# Interface mutations in a minibinder against a MarR-type protein

One leucine stands out on this HTH marR-type domain-containing protein from Actinomycetes: helices 1, 3 and 4 of a 65-residue minibinder all converge on it.

Target sequence: MAVDDERSAMIKRIGDIQRELGRHFAEDQSSPLFSSPLTLRQLNVMMLLTSAGSASGQQIAQRLGVSLATVTGIVDRLVAHGLATRREDPADRRIRLVELTEEGGRLLQDIADAGFARYSRLLEQLDTDTLRELEAVMEKISRAAQGFA

Starting binder sequence: SIYSKFFKRMFDFEDFLEEGGTFEEFEKEVREESDDEDDEEILELLGSSDFKSFSQELIYFFLGR

The predicted pose of the binder on its target:
Amino acid sequence: MAVDDERSAMIKRIGDIQRELGRHFAEDQSSPLFSSPLTLRQLNVMMLLTSAGSASGQQIAQRLGVSLATVTGIVDRLVAHGLATRREDPADRRIRLVELTEEGGRLLQDIADAGFARYSRLLEQLDTDTLRELEAVMEKISRAAQGFA
Amino acid sequence: SIYSKFFKRMFDFEDFLEEGGTFEEFEKEVREESDDEDDEEILELLGSSDFKSFSQELIYFFLGR
């Protein structure tokens, strides 16, 4: 068995472990995500707006691969629930930009905080030596990701 | 909850793709098995160009990094 085959097998095993962990977390019904009345499309738009800061309806439609009419309906419902707002683009007043409200941002932050709290509780079950090793590995991964640019 | 169903279908889809399957084949199997409106919304997302970006961001938000 060649060294490259062994490395590929290790990478696959790491990926399988990560997927299995994700399956276990997805079974946790305590997350605010699972009590949320948001549709998948509504959540997708909110997450896009978090990363982009703001976006036009056309940009959202292009990113999601849906019609502008569909995006308009999604955004209308987010606005009606106080989770998003529209404003004019200062560079071109014909363009309406969508952005999250403070409440919309807080909702996403609550989901993220619950996920982090769950992950932290898992890490607390590990001994200090294991945590030290994990920290060192994560630092190496972080540096490798910076080189990927 | 649609999110529990979404994660289950998402992981099944990833396994299916790894085995050489296509979205169209997966979609057919799900539709033959289910009339669920949640599955319809899930399939629309899995087949979209934004699927990888959405699922990665959702996993990061949900899993805490």

That leucine, target L40, belongs to a hydrophobic surface that also includes F25, L33, F34, L43 and M47, with the basic R19 and R23 to one side. All structures and binding outcomes here are computed, and none is measured. Each trial is compared with the parent sequence, meaning the best design up to that point.

## Trial 1: D15E+F54A

Binder D15, in helix 1, forms a salt bridge with target R23, while binder F54, in helix 4, lies against target L40, N44 and M47. The pair of mutations is computed to be unfavorable and is dropped. The variant has no reliable bound position. Losing the ring plausibly leaves a gap, although the two effects are not separated.

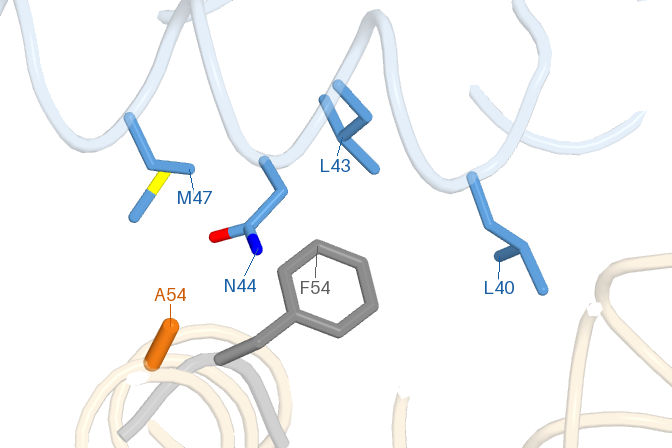
F54A beside target L40, L43, N44 and M47, with the old side chain gray, the new one orange and target residues blue. These views use one predicted model apiece and draw its polar contacts as dashes; the text goes by what most predictions agree on, which may be fewer bonds.

## Trial 2: I59L

In helix 4, binder I59 makes no consistent target contact. Its isomer leucine is computed to be neutral, so the parent sequence stays. L59 also lacks a steady partner, which probably explains the indifference.

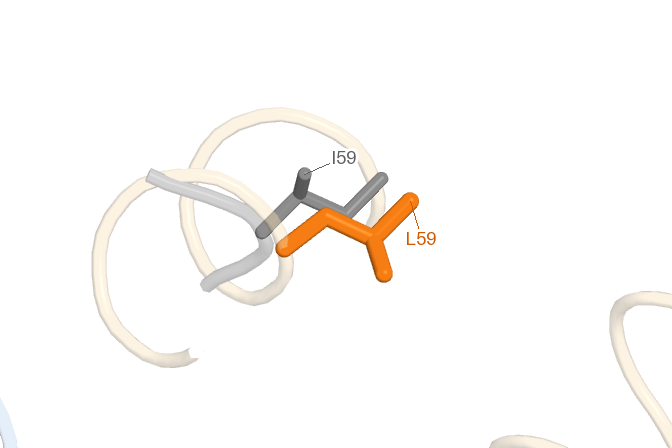
I59L, with no target residue near enough to draw.

## Trial 3: Y3W+S4A+E41D+E57F

Binder Y3 nestles among target L33, F34, L38, L40 and L43 and hydrogen-bonds to the backbone of L38 and T39. Binder S4 touches target F34, E41 bonds to the backbone of target L40, and E57 meets target M47. Together the mutations are computed to be unfavorable and are not kept. Placement becomes uncertain. Tryptophan may crowd the tyrosine's niche, or the shorter aspartate may miss the backbone.

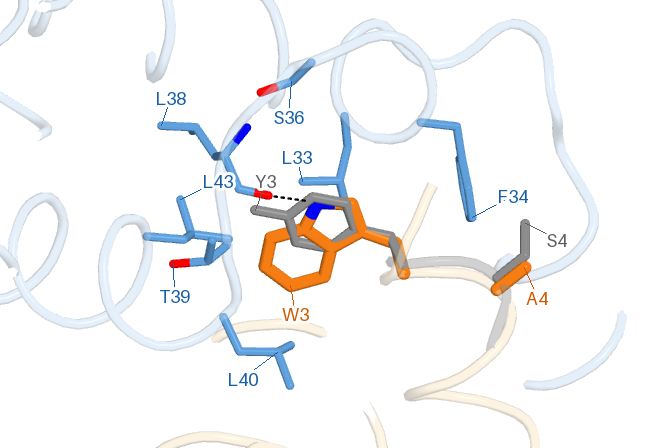
Y3W+S4A near target L33, F34, L38, T39 and L40.

## Trial 4: Y3F

This mutation removes the hydroxyl from binder Y3, which bonds to the target backbone at L38 and T39. The computed effect is neutral, and tyrosine remains. F3 loses the hydrogen bonds but keeps the hydrophobic neighbors, suggesting that the ring does most of the work.

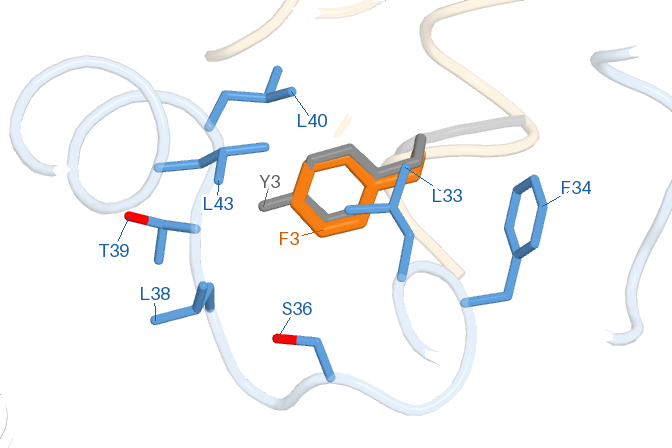
Y3F among target L33, F34, L38, T39, L40 and L43.

## Trial 5: F61I

Binder F61, in helix 4, rests on target M47 and A112. Isoleucine is computed to make little difference and is not adopted. It keeps both partners and adds target I111, so an aromatic ring appears dispensable here.

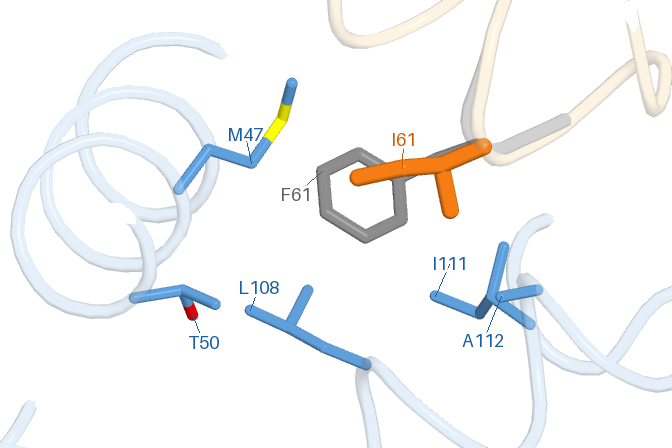
F61I facing target M47, L108, I111 and A112.

## Trial 6: F11E

From helix 1, binder F11 covers target G22 and R23. Glutamate is computed to be unfavorable, leaving the parent sequence unchanged. No dependable complex emerges. Although an acid could pair with arginine, this spot seems better served by a flat ring over the target helix.

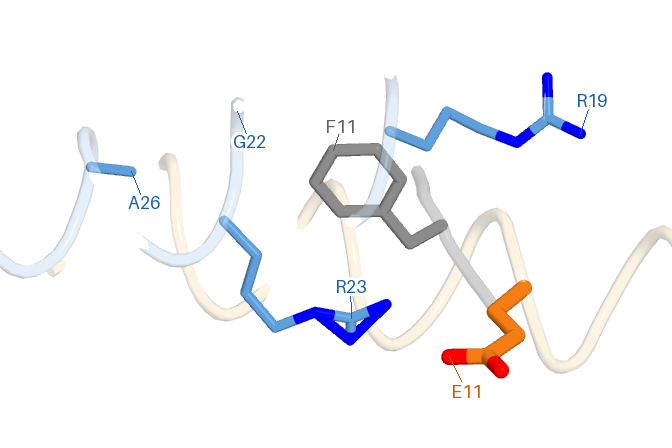
F11E beside target R19, G22, R23 and A26.

## Trial 7: L63F

Binder L63, late in helix 4, touches target F25. The change to phenylalanine is computed to be neutral and is set aside. The ring also reaches target G22, apparently without net benefit.

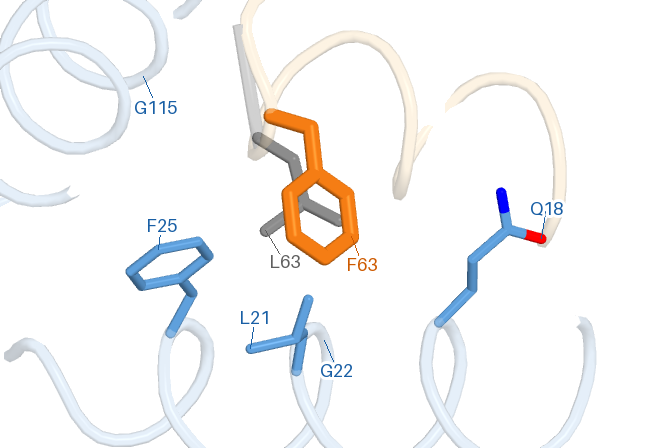
L63F near target L21, G22 and F25.

## Trial 8: L45Y

In helix 3, binder L45 leans on target L40. With tyrosine the computed outcome is about the same, so leucine stays. Y45 retains that contact, reaches target R41 and hydrogen-bonds to N44, while binder F62 trades some neighbors. The new bond may only repay the cost of stripping water from polar groups.

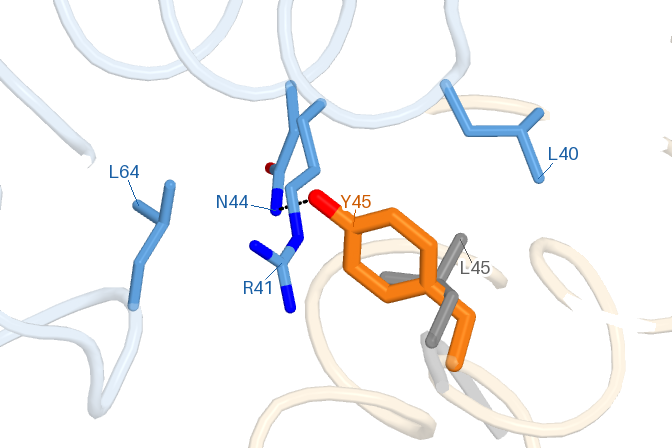
L45Y alongside target L40, R41, N44 and L64.

## Trial 9: D15E+F61L

Binder D15 pairs with target R23, and binder F61 sits on target M47 and A112. This combination is computed to be favorable and becomes the parent sequence. E15 preserves the salt bridge, and L61 adds target L108 and I111. Elsewhere, binder E57 pairs with target R63, and binder R65 bonds to target Y119. Leucine may fit this aliphatic patch better, but neither mutation is tested alone.

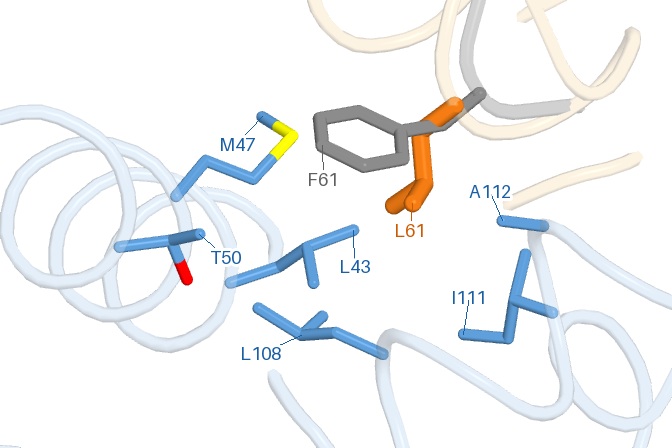
F61L among target M47, L108, I111 and A112.

## Trial 10: E15H

Histidine replaces binder E15, the salt-bridge partner of target R23. The mutation is computed to be unfavorable, and glutamate is retained. H15 holds no steady contact, and binder S1, S4 and F7 lose interactions around target L33 and F34. A mostly uncharged histidine probably cannot secure helix 1 as an acid does.

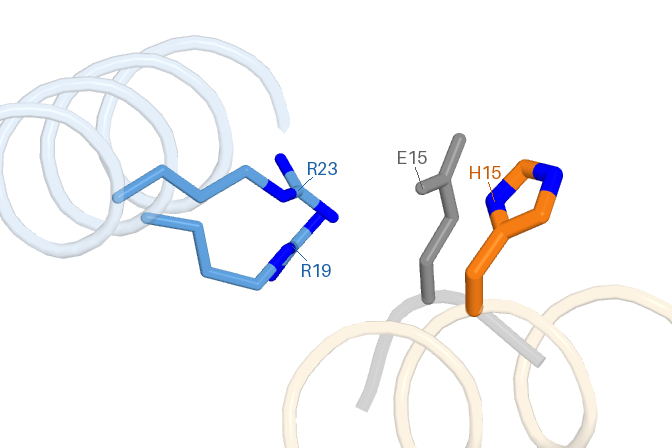
E15H opposite target R19 and R23.

## Trial 11: F11Y+E18M+F54N+L58F

Binder F11 contacts target R19, G22 and R23, and binder E18 pairs with target R19 close to the like-charged D16. In helix 4, F54 covers target L40, N44 and M47, and binder L58 meets target L33. The set is computed to be unfavorable and is discarded. Its binding geometry is unresolved. A small polar residue at position 54 is one plausible cause, consistent with trial 1, though neither trial isolates that position.

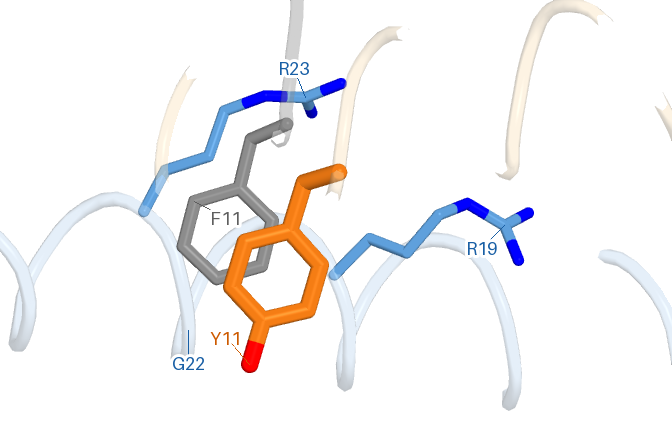
F11Y next to target R19, G22 and R23.

## Trial 12: I42D

Binder I42, in helix 3, only grazes target L40. Aspartate is computed to be strongly unfavorable and is rejected. The binder can no longer be placed reliably, which so marginal a contact does not explain. Isoleucine may instead support the binder's own fold, which a charge could disrupt.

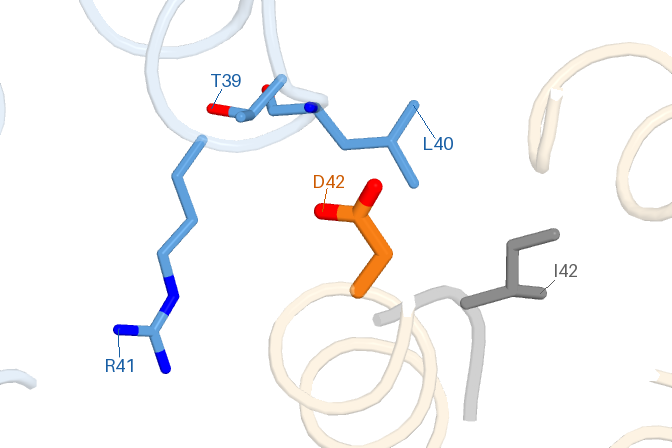
I42D superimposed on the parent pose, near target T39, L40 and R41.

## Trial 13: F62L

Binder F62 projects from helix 4 toward target F25, A26, S31, L33, F34 and R118. Leucine is computed to be strongly favorable and enters the parent sequence. L62 touches only target A26 and L33. Binder F11 exchanges target R19 and G22 for A26, and binder D50 gains target L64. The shorter reach of L62 does not itself explain the gain, but the ring may have been too bulky for the helix to seat well.

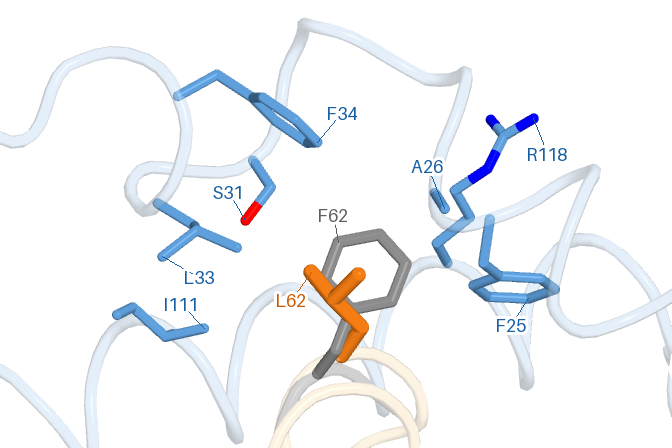
F62L amid target F25, A26, L33, F34 and R118.

## Trial 14: L63M

Binder L63 has target F25 as its partner. Methionine is computed to be favorable and is carried forward. M63 extends to target L21 and Y119 as well, while binder L62 picks up target F25. A flexible, unbranched chain likely follows this surface better than leucine or the phenylalanine tried earlier.

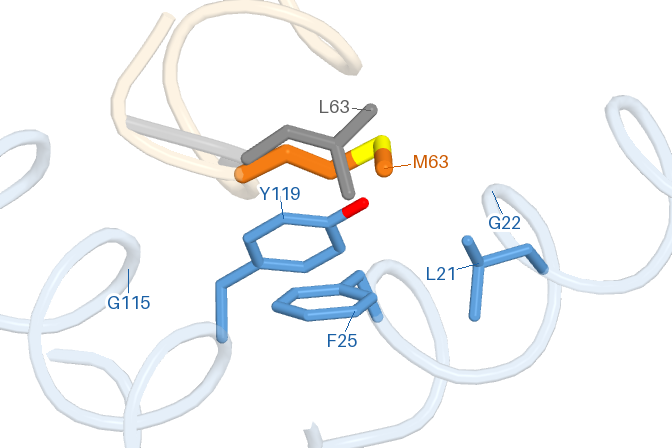
L63M beside target L21, F25 and Y119.

## Trial 15: F6Y+L45V+I59L+R65L

Binder F6 and L45 both contact target L40, binder I59 now touches target G22, and the terminal R65 has no stable partner at this stage. The four mutations are computed to be favorable together, and all join the parent sequence. Y6, V45 and L59 keep their predecessors' contacts, whereas L65 settles against target Y119. That added hydrophobic contact is a reasonable explanation, but the credit cannot be divided.

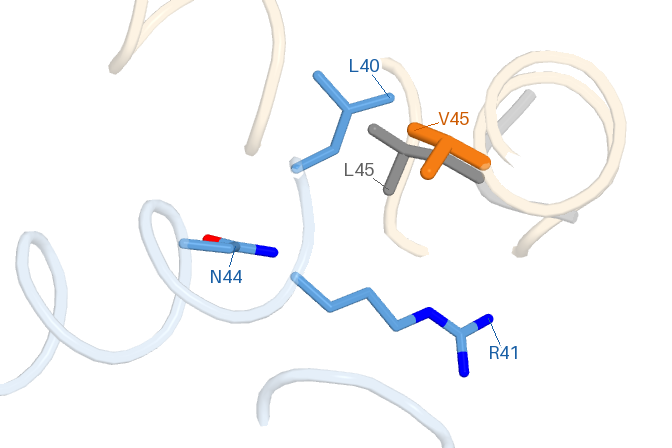
L45V near target L40, R41 and N44.

## Trial 16: F11Y

Binder F11 now rests on target R23 alone. Adding a hydroxyl is computed to be neutral, so phenylalanine stays. Y11 keeps the contact and hydrogen-bonds to that arginine's backbone. As at binder position 3, the ring seems to matter more than the hydroxyl.

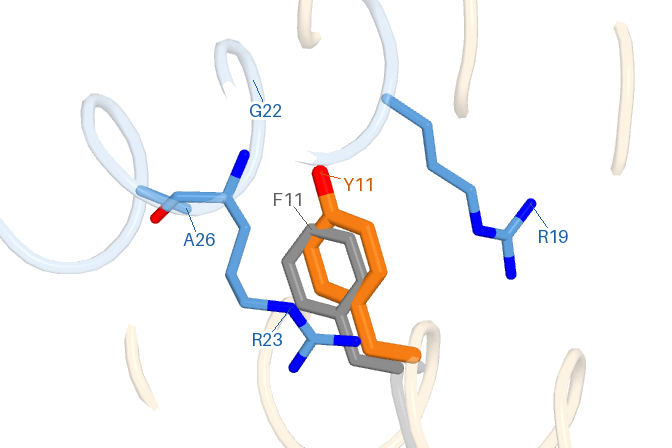
F11Y with target R19, G22, R23 and A26.

## Trial 17: F54L+L58I+L61F+L62V

These mutations reshape the face of binder helix 4. F54 lies on target L40, N44 and M47; L58 on target L33 and M47; L61 on target M47, L108, I111 and A112; and L62 on target F25, A26, L33 and F34. The computed result is strongly unfavorable, and the parent sequence stands.

L54 keeps only target N44, I58 shifts to target L43, F61 loses target A112, and V62 merely brushes the surface. Binder D50 also loses its bond to target N44. Every replacement is hydrophobic, so shape is the likely problem, perhaps compounded by the lower helix propensity of β-branched residues.

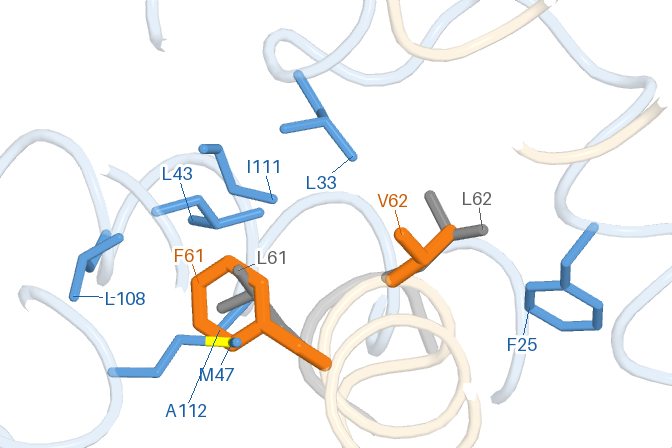
L61F+L62V near target F25, L33, M47, L108, I111 and A112.

## Trial 18: F11H+E41N+L62R+M63R

Binder F11 touches target R23, and binder E41 engages target T39 and L40. Binder L62 and M63 cover target L21, F25, A26, L33, F34 and Y119 between them. This variant is computed to be strongly unfavorable and is not retained. It yields no trustworthy arrangement. Burying two arginines against a nonpolar patch is probably costly, although the other mutations may contribute.

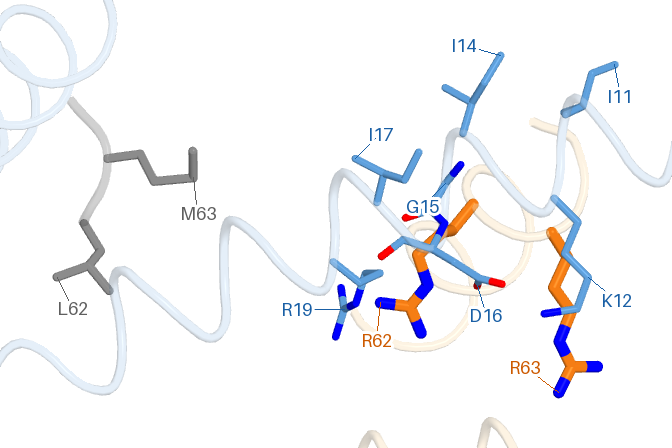
L62R+M63R superimposed on the parent pose, with target residues including K12, D16 and R19.

## Final design: F6Y+D15E+L45V+I59L+F61L+F62L+L63M+R65L

The best design carries the mutations of trials 9, 13, 14 and 15. It is computed to be far more favorable than the start, and its interface is predicted with confidence.

Final binder sequence: SIYSKYFKRMFDFEEFLEEGGTFEEFEKEVREESDDEDDEEILEVLGSSDFKSFSQELLYLLMGL

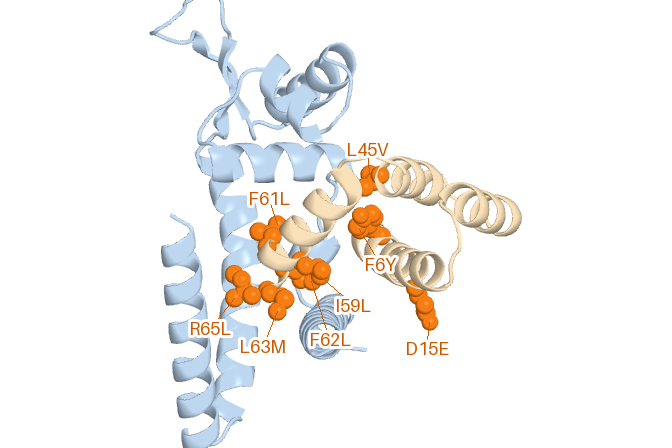
The final complex, with the target pale blue, the binder pale orange and side chains that differ from the start as orange spheres.

## What the predictions favor

The predictions favor a hydrophobic face with closely matched shapes. In binder helix 1, rings at positions 3 and 7 cover target L33 and F34, and a ring at 11 lies on target R23. Phenylalanine and tyrosine serve about equally at 3 and 11. Binder positions 2, 3, 6, 41, 45 and 54 enclose target L40. Phenylalanine is the safest choice at 54, although it is only ever replaced alongside other residues. An acid is preferred to histidine at 15, even though its salt bridge is absent from the final model.

Toward the binder's C terminus, the favored side chains are nonaromatic: leucine at 62 most clearly, and methionine at 63, against target L21, F25 and Y119. Leucines at 61 and 65 are supported only in combination with other mutations.

The predictions argue against acids at binder positions 11 and 42 and, less specifically, against arginines or several β-branched replacements on the contact face of helix 4. An added hydrogen bond or contact does not by itself improve predicted binding.